Q: Which surface of the target does the binder cover?

A: It covers a helical patch and the neighboring loop and strand of a bacterial stress-response A/B barrel domain-containing protein.

Q: Here is the target: MFRHVVMFTWTEDATEDQKAEVATRLRELPAVIGQLRDYVVGADAGINEGNFDFAVVADFDSPEDYLVYRDHPTHRAVIAEFIAPIVASRAAVQYAF

And the starting 80-residue minibinder: QSAYELLIELARESYPDEELKEEFYKLIERLANDKEDEEFYRLLYYYLSRVFKKLKKSSDEKERAKLIKRMKSILQAANI

In silico complex, binder last:
Amino acid sequence: MFRHVVMFTWTEDATEDQKAEVATRLRELPAVIGQLRDYVVGADAGINEGNFDFAVVADFDSPEDYLVYRDHPTHRAVIAEFIAPIVASRAAVQYAF
Amino acid sequence: QSAYELLIELARESYPDEELKEEFYKLIERLANDKEDEEFYRLLYYYLSRVFKKLKKSSDEKERAKLIKRMKSILQAANI
Repeated sequence: MFRHVVMFTWTEDATEDQKAEVATRLRELPAVIGQLRDYVVGADAGINEGNFDFAVVADFDSPEDYLVYRDHPTHRAVIAEFIAPIVASRAAVQYAF
Repeated sequence: QSAYELLIELARESYPDEELKEEFYKLIERLANDKEDEEFYRLLYYYLSRVFKKLKKSSDEKERAKLIKRMKSILQAANI
């Protein structure tokens, strides 16, 4: 199994509707990208200070299956149309398990 | 003017930061191999250029660092 983890912070001018749209659009990806084995996204709960604002955890059978997701036109559309307008910072890690 | 030419021009102006420059060239290399998704690269250019415009007007070091980090983050989201 291969796990891809990404976290974002949003810009201060990001609206609640813009943030919710990111989650909505990302949650549609498992229906069109068969390589996604498990796909969980969500906003930070706000319990601790200093956390990122949003996280994506995506599981695949292999790194090759992750590459299909990475370059998938539906995923790229979410990046360009909904994430790029409001992203302030990004961190990621990927690992086999 | 193509998305390729627009992104190269923007990369040249962002040269002072080595990591930002590297992220731009990664995206440009992908574009050279993926000519059929011009709209994706044009949208990225649009948002990157808006951030860069703010960067050019800013003299505050903390704000400049945030804007550079934002440009890197947009590029990284597109490349990974």

What is the evidence?

A: All structures and effects on binding are computed predictions, not laboratory measurements. Each mutant is compared with the reference, the best design so far.

Q: Binder Phe40, in helix 3, rests against target Arg76 and Ala80. Does F40W reduce the binder's hold?

A: Yes, the predicted hold is reduced. Tryptophan keeps both contacts and hydrogen-bonds to target Arg76's backbone, so the contacts don't explain the loss.

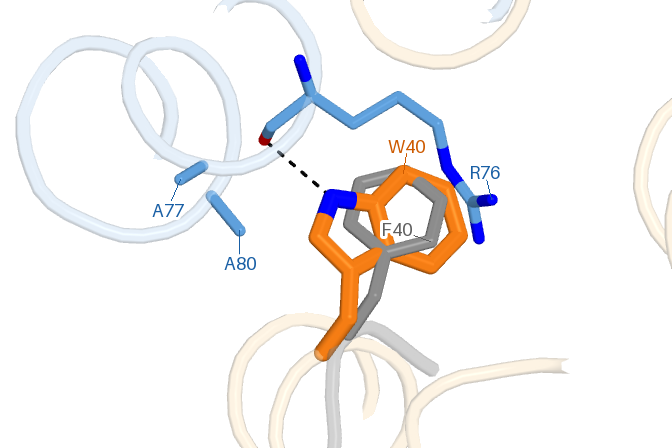
F40W beside target Arg76 and Ala80, with the old side chain gray, the new orange and target residues blue. Each close-up shows one of several predicted models, with close polar atoms joined by dashes; the text follows the consensus of the predictions, so the two can differ.

Q: Binder Ser73, in helix 4, touches target Ser89 and hydrogen-bonds to target Arg90's backbone, while the terminal Ile80 leans on that arginine. Is S73R with I80V an upgrade?

A: No, a large predicted downgrade, with no reliable placement. Arginine may crowd the target strand, but either swap could be responsible.

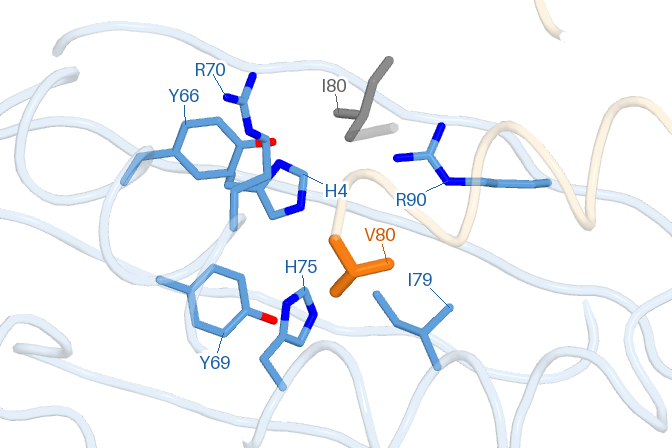
I80V, overlaid on the reference pose, near target Tyr66 and Arg90.

Q: Binder Ala77, a turn beyond Ser73, grazes target Phe8, Ile79 and Arg90. Say whether S73E with A77Q hurts or helps.

A: It hurts predicted binding badly, leaving the docking uncertain. Perhaps glutamate is too large, or polar glutamine suits the greasy patch poorly.

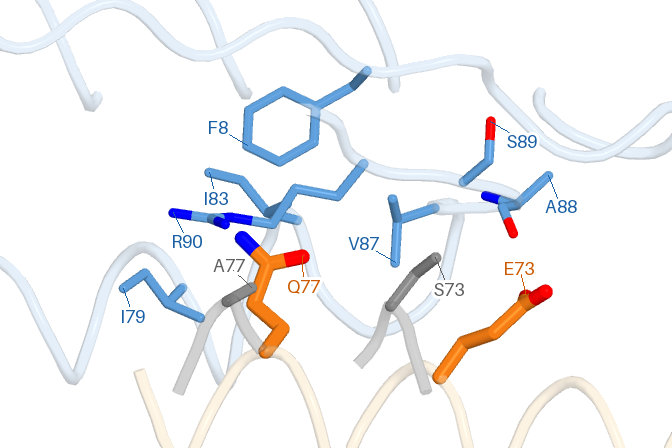
S73E and A77Q near target Phe8, Ile79, Ser89 and Arg90.

Q: In helix 4, binder Lys69 touches target Ser89. Binder Arg70 touches target Thr11 and Ala88 and hydrogen-bonds to the backbone of Pro85 and Val87. Is K69E with R70Y an improvement or a regression?

A: A large computed regression, without a dependable pose. Tyrosine probably cannot reproduce arginine's backbone bonds, though the charge reversal may also matter.

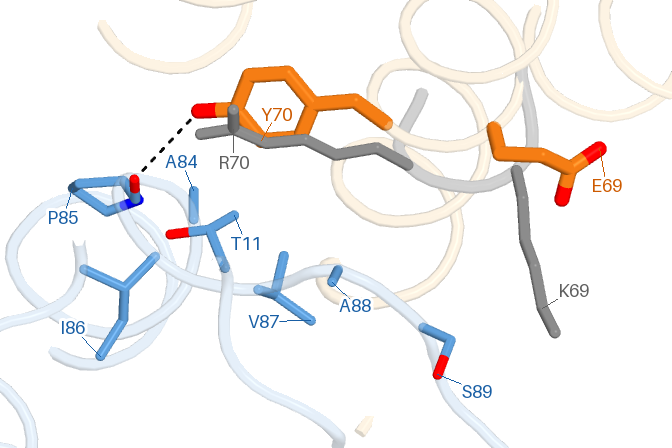
K69E and R70Y near target Thr11, Pro85, Val87 and Ser89.

Q: Does R70K, replacing that same arginine alone, loosen the hold?

A: Yes, the modelled hold loosens. Lysine bonds to the backbone of target Ala84 and Val87 but loses Pro85, Thr11 and Ala88. Positive charge alone seems insufficient without arginine's broad, flat tip.

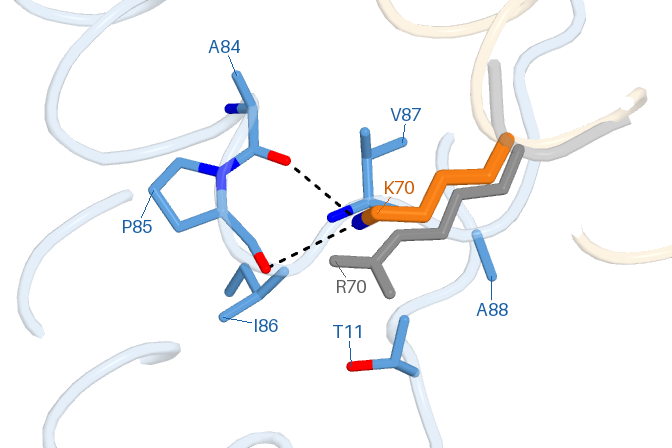
R70K near target Thr11, Ala84, Pro85 and Val87.

Q: Binder Leu43 and Leu44, in helix 3, both press on target Ala80. Is L43A with L44I an upgrade?

A: No, more of a predicted sidegrade, so both leucines stay. The replacements only brush target Ala80, with isoleucine also skimming Ile79 and Ala84. Why the lighter packing is tolerated is unclear.

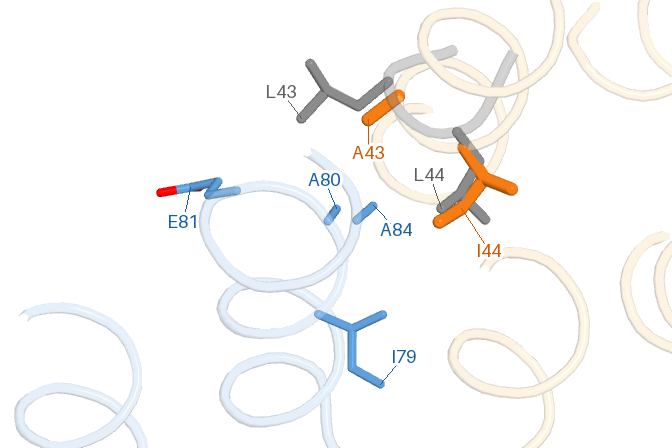
L43A and L44I near target Ile79, Ala80 and Ala84.

Q: Binder Ile80 lies against target Arg90. Does I80Q hurt or help?

A: It helps predicted binding greatly, and this mutant becomes the reference. Gln80 keeps that contact and hydrogen-bonds to target Arg90, while its backbone bonds to target Tyr66. Binder Tyr41 also settles against target Arg76. An amide likely suits arginine because it accepts a hydrogen bond, which isoleucine's side chain cannot.

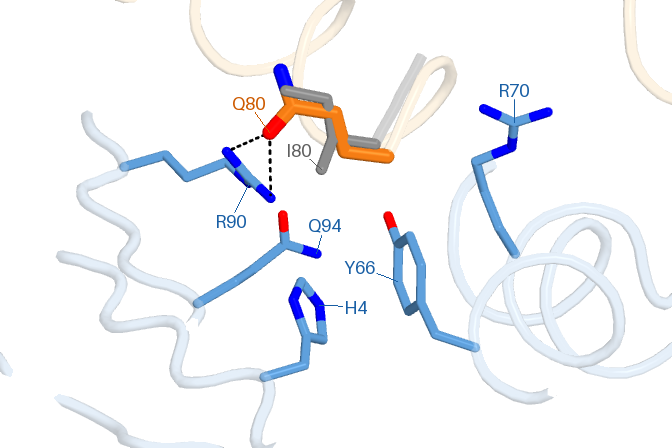
I80Q near target His4, Tyr66 and Arg90.

Q: Binder Tyr47, in helix 3, covers target Ala84 and Pro85, while binder Ala77 scarcely reaches the target. Is Y47H with A77L an improvement or a regression?

A: A predicted improvement, and both swaps carry forward. His47 keeps tyrosine's contacts and bonds to target Ala80's backbone. Leu77 nestles against target Phe8, Ile79, Ile83 and Ala84, plausibly filling hydrophobic space, though neither swap is isolated.

Elsewhere, binder Phe40 reaches target Ile79, and binder Asn79's backbone bonds to target Tyr66 and Arg90. Binder Tyr41 and Leu44 lose packing, and Arg30 loses its salt bridge to target Asp71.

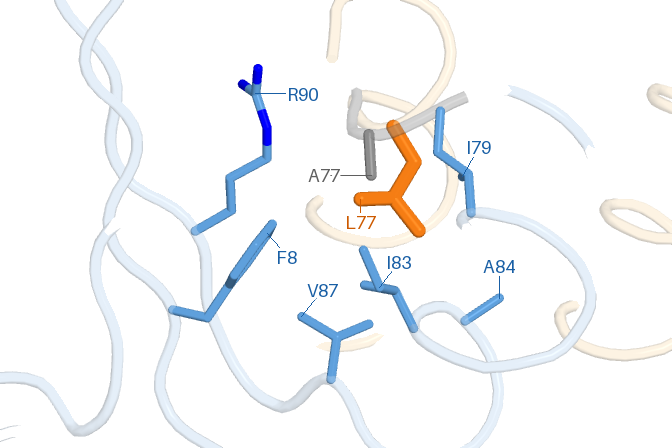
A77L near target Phe8, Ile79, Ile83 and Ala84.

Q: Binder Asp37, in a loop, forms a salt bridge with target Arg76, and Ala78, in helix 4, grazes target Arg70. Does D37Q with A78V weaken the hold?

A: No, the predicted hold becomes firmer, and both join the reference. Gln37 lies along target Arg76, hydrogen-bonding to it and to target Asp71's backbone. Val78 merely brushes target Arg70 and Arg76. Glutamine's longer reach may outweigh the lost salt bridge, but the credit cannot be divided.

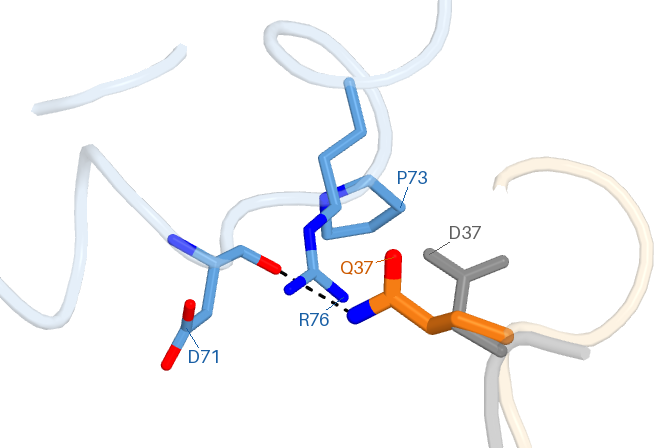
D37Q near target Asp71, Pro73 and Arg76.

Q: Binder Leu7, in helix 1, has no lasting target contact, and Gln76, in helix 4, skims target Arg90. Is L7A with Q76E an upgrade?

A: No, a computed downgrade. Yet Glu76 presses against target Arg90 in a salt bridge, and binder Arg70 regains target Ala88. Ala7 stays off the interface, so the cost might lie in the binder's own packing.

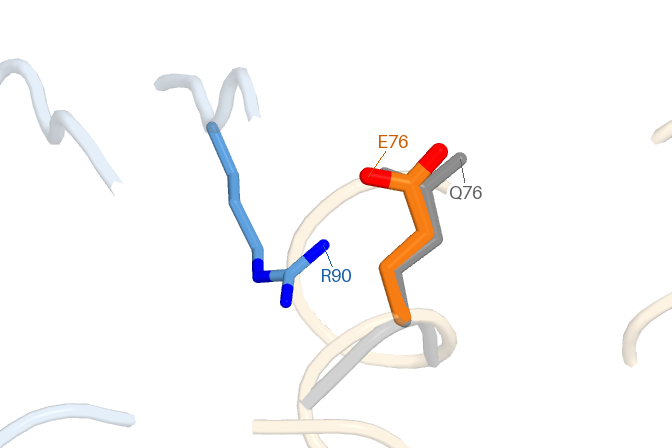
Q76E beside target Arg90.

Q: Binder Ser73 still bonds to the target strand, and Val78 brushes target arginines. Say whether S73Y with V78W hurts or helps.

A: It hurts, by prediction. Tyr73 touches target Ser89 and Arg90 without serine's backbone bond, and Trp78 remains peripheral. Despite gains elsewhere, binder Lys69, Leu77 and Asn79 lose target Ser89, Phe8 and Tyr66, respectively. The added bulk may shift helix 4.

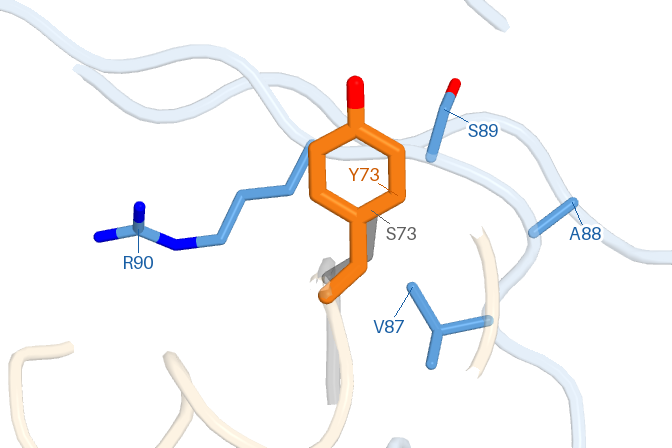
S73Y near target Ser89 and Arg90.

Q: Binder Asn33, in helix 2, lacks a stable target contact. Is N33E, with Q76E beside target Arg90, an improvement or a regression?

A: A predicted regression. Glu33 finds no partner, and Glu76 again forms its salt bridge. That pairing may not repay the cost of pulling water off the charges.

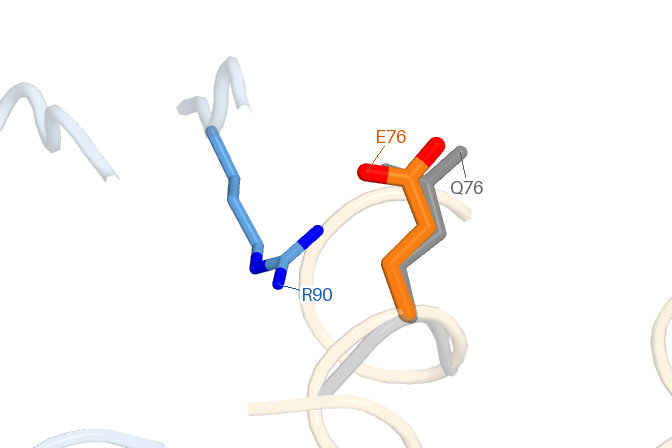
Q76E next to target Arg90.

Q: Binder Ile28, also in helix 2, is off the interface. Does I28K with the same Q76E reduce the hold?

A: Yes, the predicted hold drops sharply, and no trustworthy pose emerges. Lysine might disrupt the binder's hydrophobic core, though its effect isn't isolated.

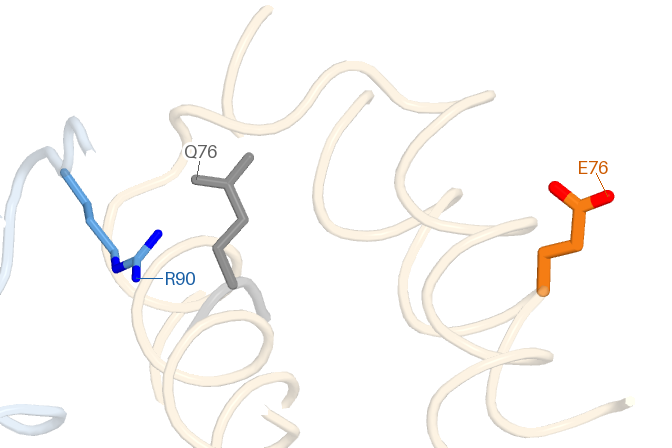
Q76E, overlaid on the reference pose, beside target Arg90.

Q: Binder Leu43 still sits against target Ala80. Is L43A alone an upgrade?

A: No, a large modelled downgrade. Ala43 hardly reaches target Ala80, and binder Gln37 loses target Asp71 and Arg76, although binder Arg30 and Gln80 regain polar contacts. Leucine may brace this arrangement. The earlier tolerance of L43A could reflect the accompanying L44I or that reference's different interface.

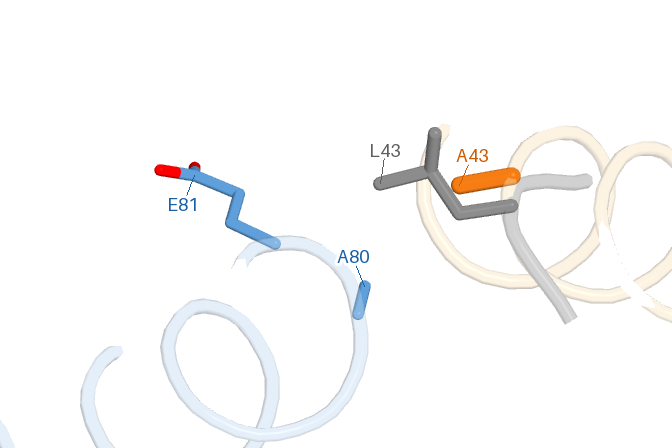
L43A near target Ala80 and Glu81.

Q: Binder Tyr46, in helix 3, makes no consistent target contact, while Gln76 grazes target Arg90. Does Y46N with Q76E hurt or help?

A: It hurts predicted binding. Asn46 stays unengaged, and the Glu76 salt bridge returns. Asparagine may weaken the helix, but every mutant containing Q76E fares worse, so glutamate is also suspect.

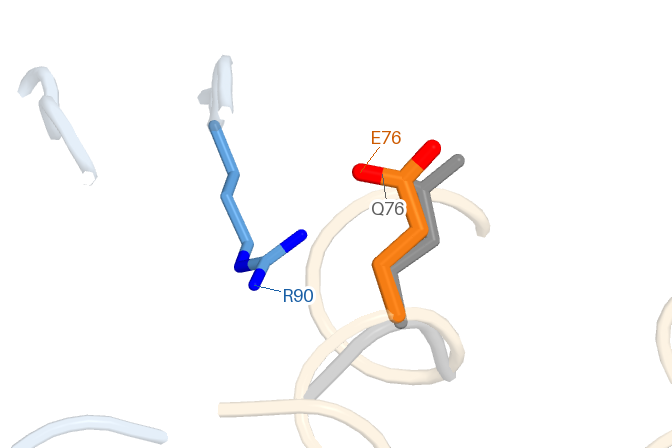
Q76E alongside target Arg90.

Q: Binder Glu23, in helix 2, and Glu63, in helix 4, have no regular target partners. Is E23M with E63T an improvement or a regression?

A: Neither. It is predicted to perform on par, and the reference stays. Neither new residue engages the target, which likely explains it.

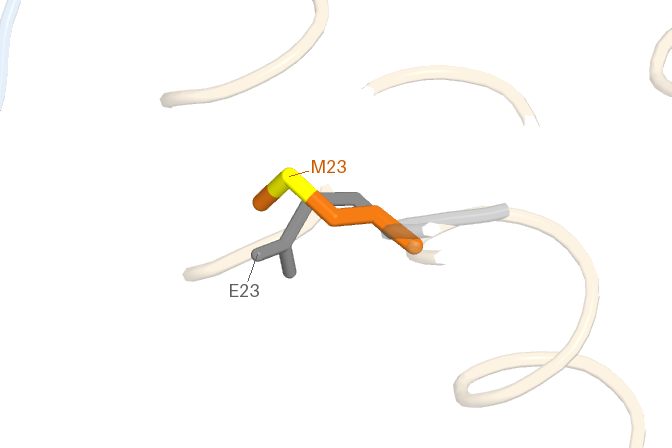
E23M, with no target residue close enough to draw.

Q: Neighboring binder Glu22 is also off the interface. Does E22R with E23M loosen the hold?

A: No, the expected hold is about the same, and neither swap is kept. Both residues remain outside the interface, where even this charge reversal seems tolerated.

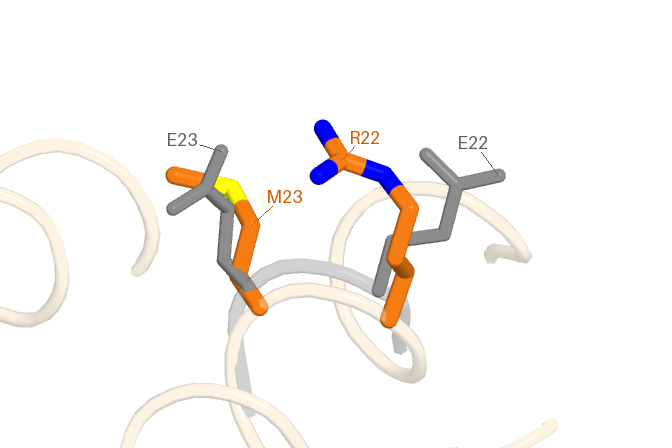
E22R and E23M, with no target residue near enough to show.

Q: Binder Leu43 meets target Ala80, and binder Arg70 holds target Thr11, Pro85 and Val87. Is L43M with R70Y an upgrade?

A: No, a large predicted downgrade, without a convincing placement. Losing arginine's backbone bonds would fit the other swaps there, but methionine may contribute.

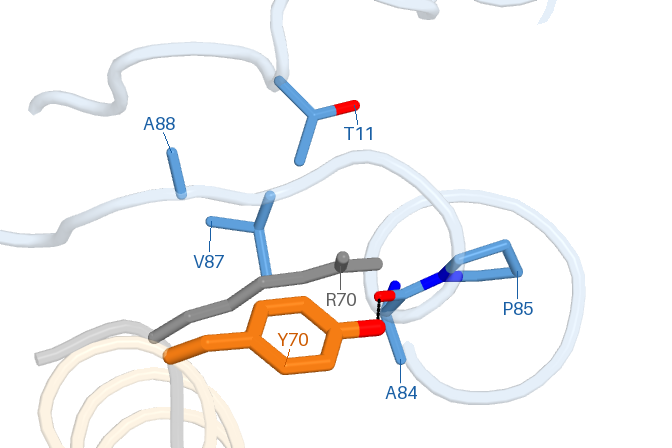
R70Y near target Thr11, Pro85 and Val87.

Q: Which design is best overall?

A: The one carrying D37Q, Y47H, A77L, A78V and I80Q, predicted to bind far better than the start, with a confidently modelled interface: QSAYELLIELARESYPDEELKEEFYKLIERLANDKEQEEFYRLLYYHLSRVFKKLKKSSDEKERAKLIKRMKSILQLVNQ

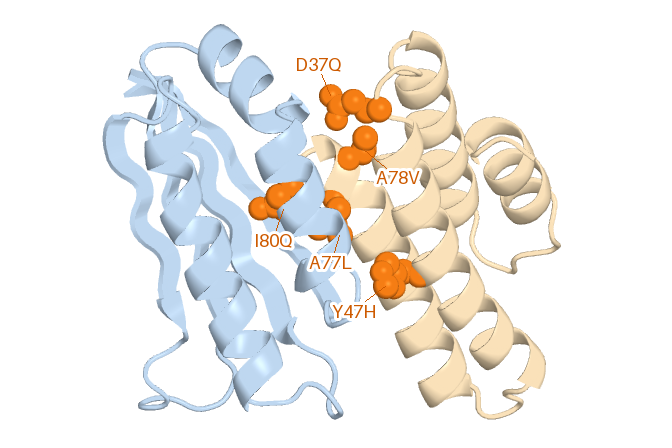
The final complex, with the target pale blue, the binder pale orange and changed side chains as orange spheres.

Q: What does this target want from a binder?

A: The predictions favor a hydrophobic center: binder Phe40 and Leu43 over target Ala80, and binder Leu77 against target Phe8, Ile79, Ile83 and Ala84.

Around it, they favor hydrogen bonds to the target's backbone, from the binder's long Arg70, small Ser73, His47 and Gln37. Glutamines appear to suit the target's arginines, with binder Gln37 meeting Arg76 and Gln80 meeting Arg90. In the final model, Gln80 also tucks against target Val6, Phe8, His75 and Ile79, and its backbone bonds to target His4.

On the binder, they disfavor replacing Arg70, putting tryptophan at 40 and trimming Leu43 alone. Judging only from paired swaps, they also disfavor enlarging Ser73 or placing glutamate at 76, despite its salt bridge.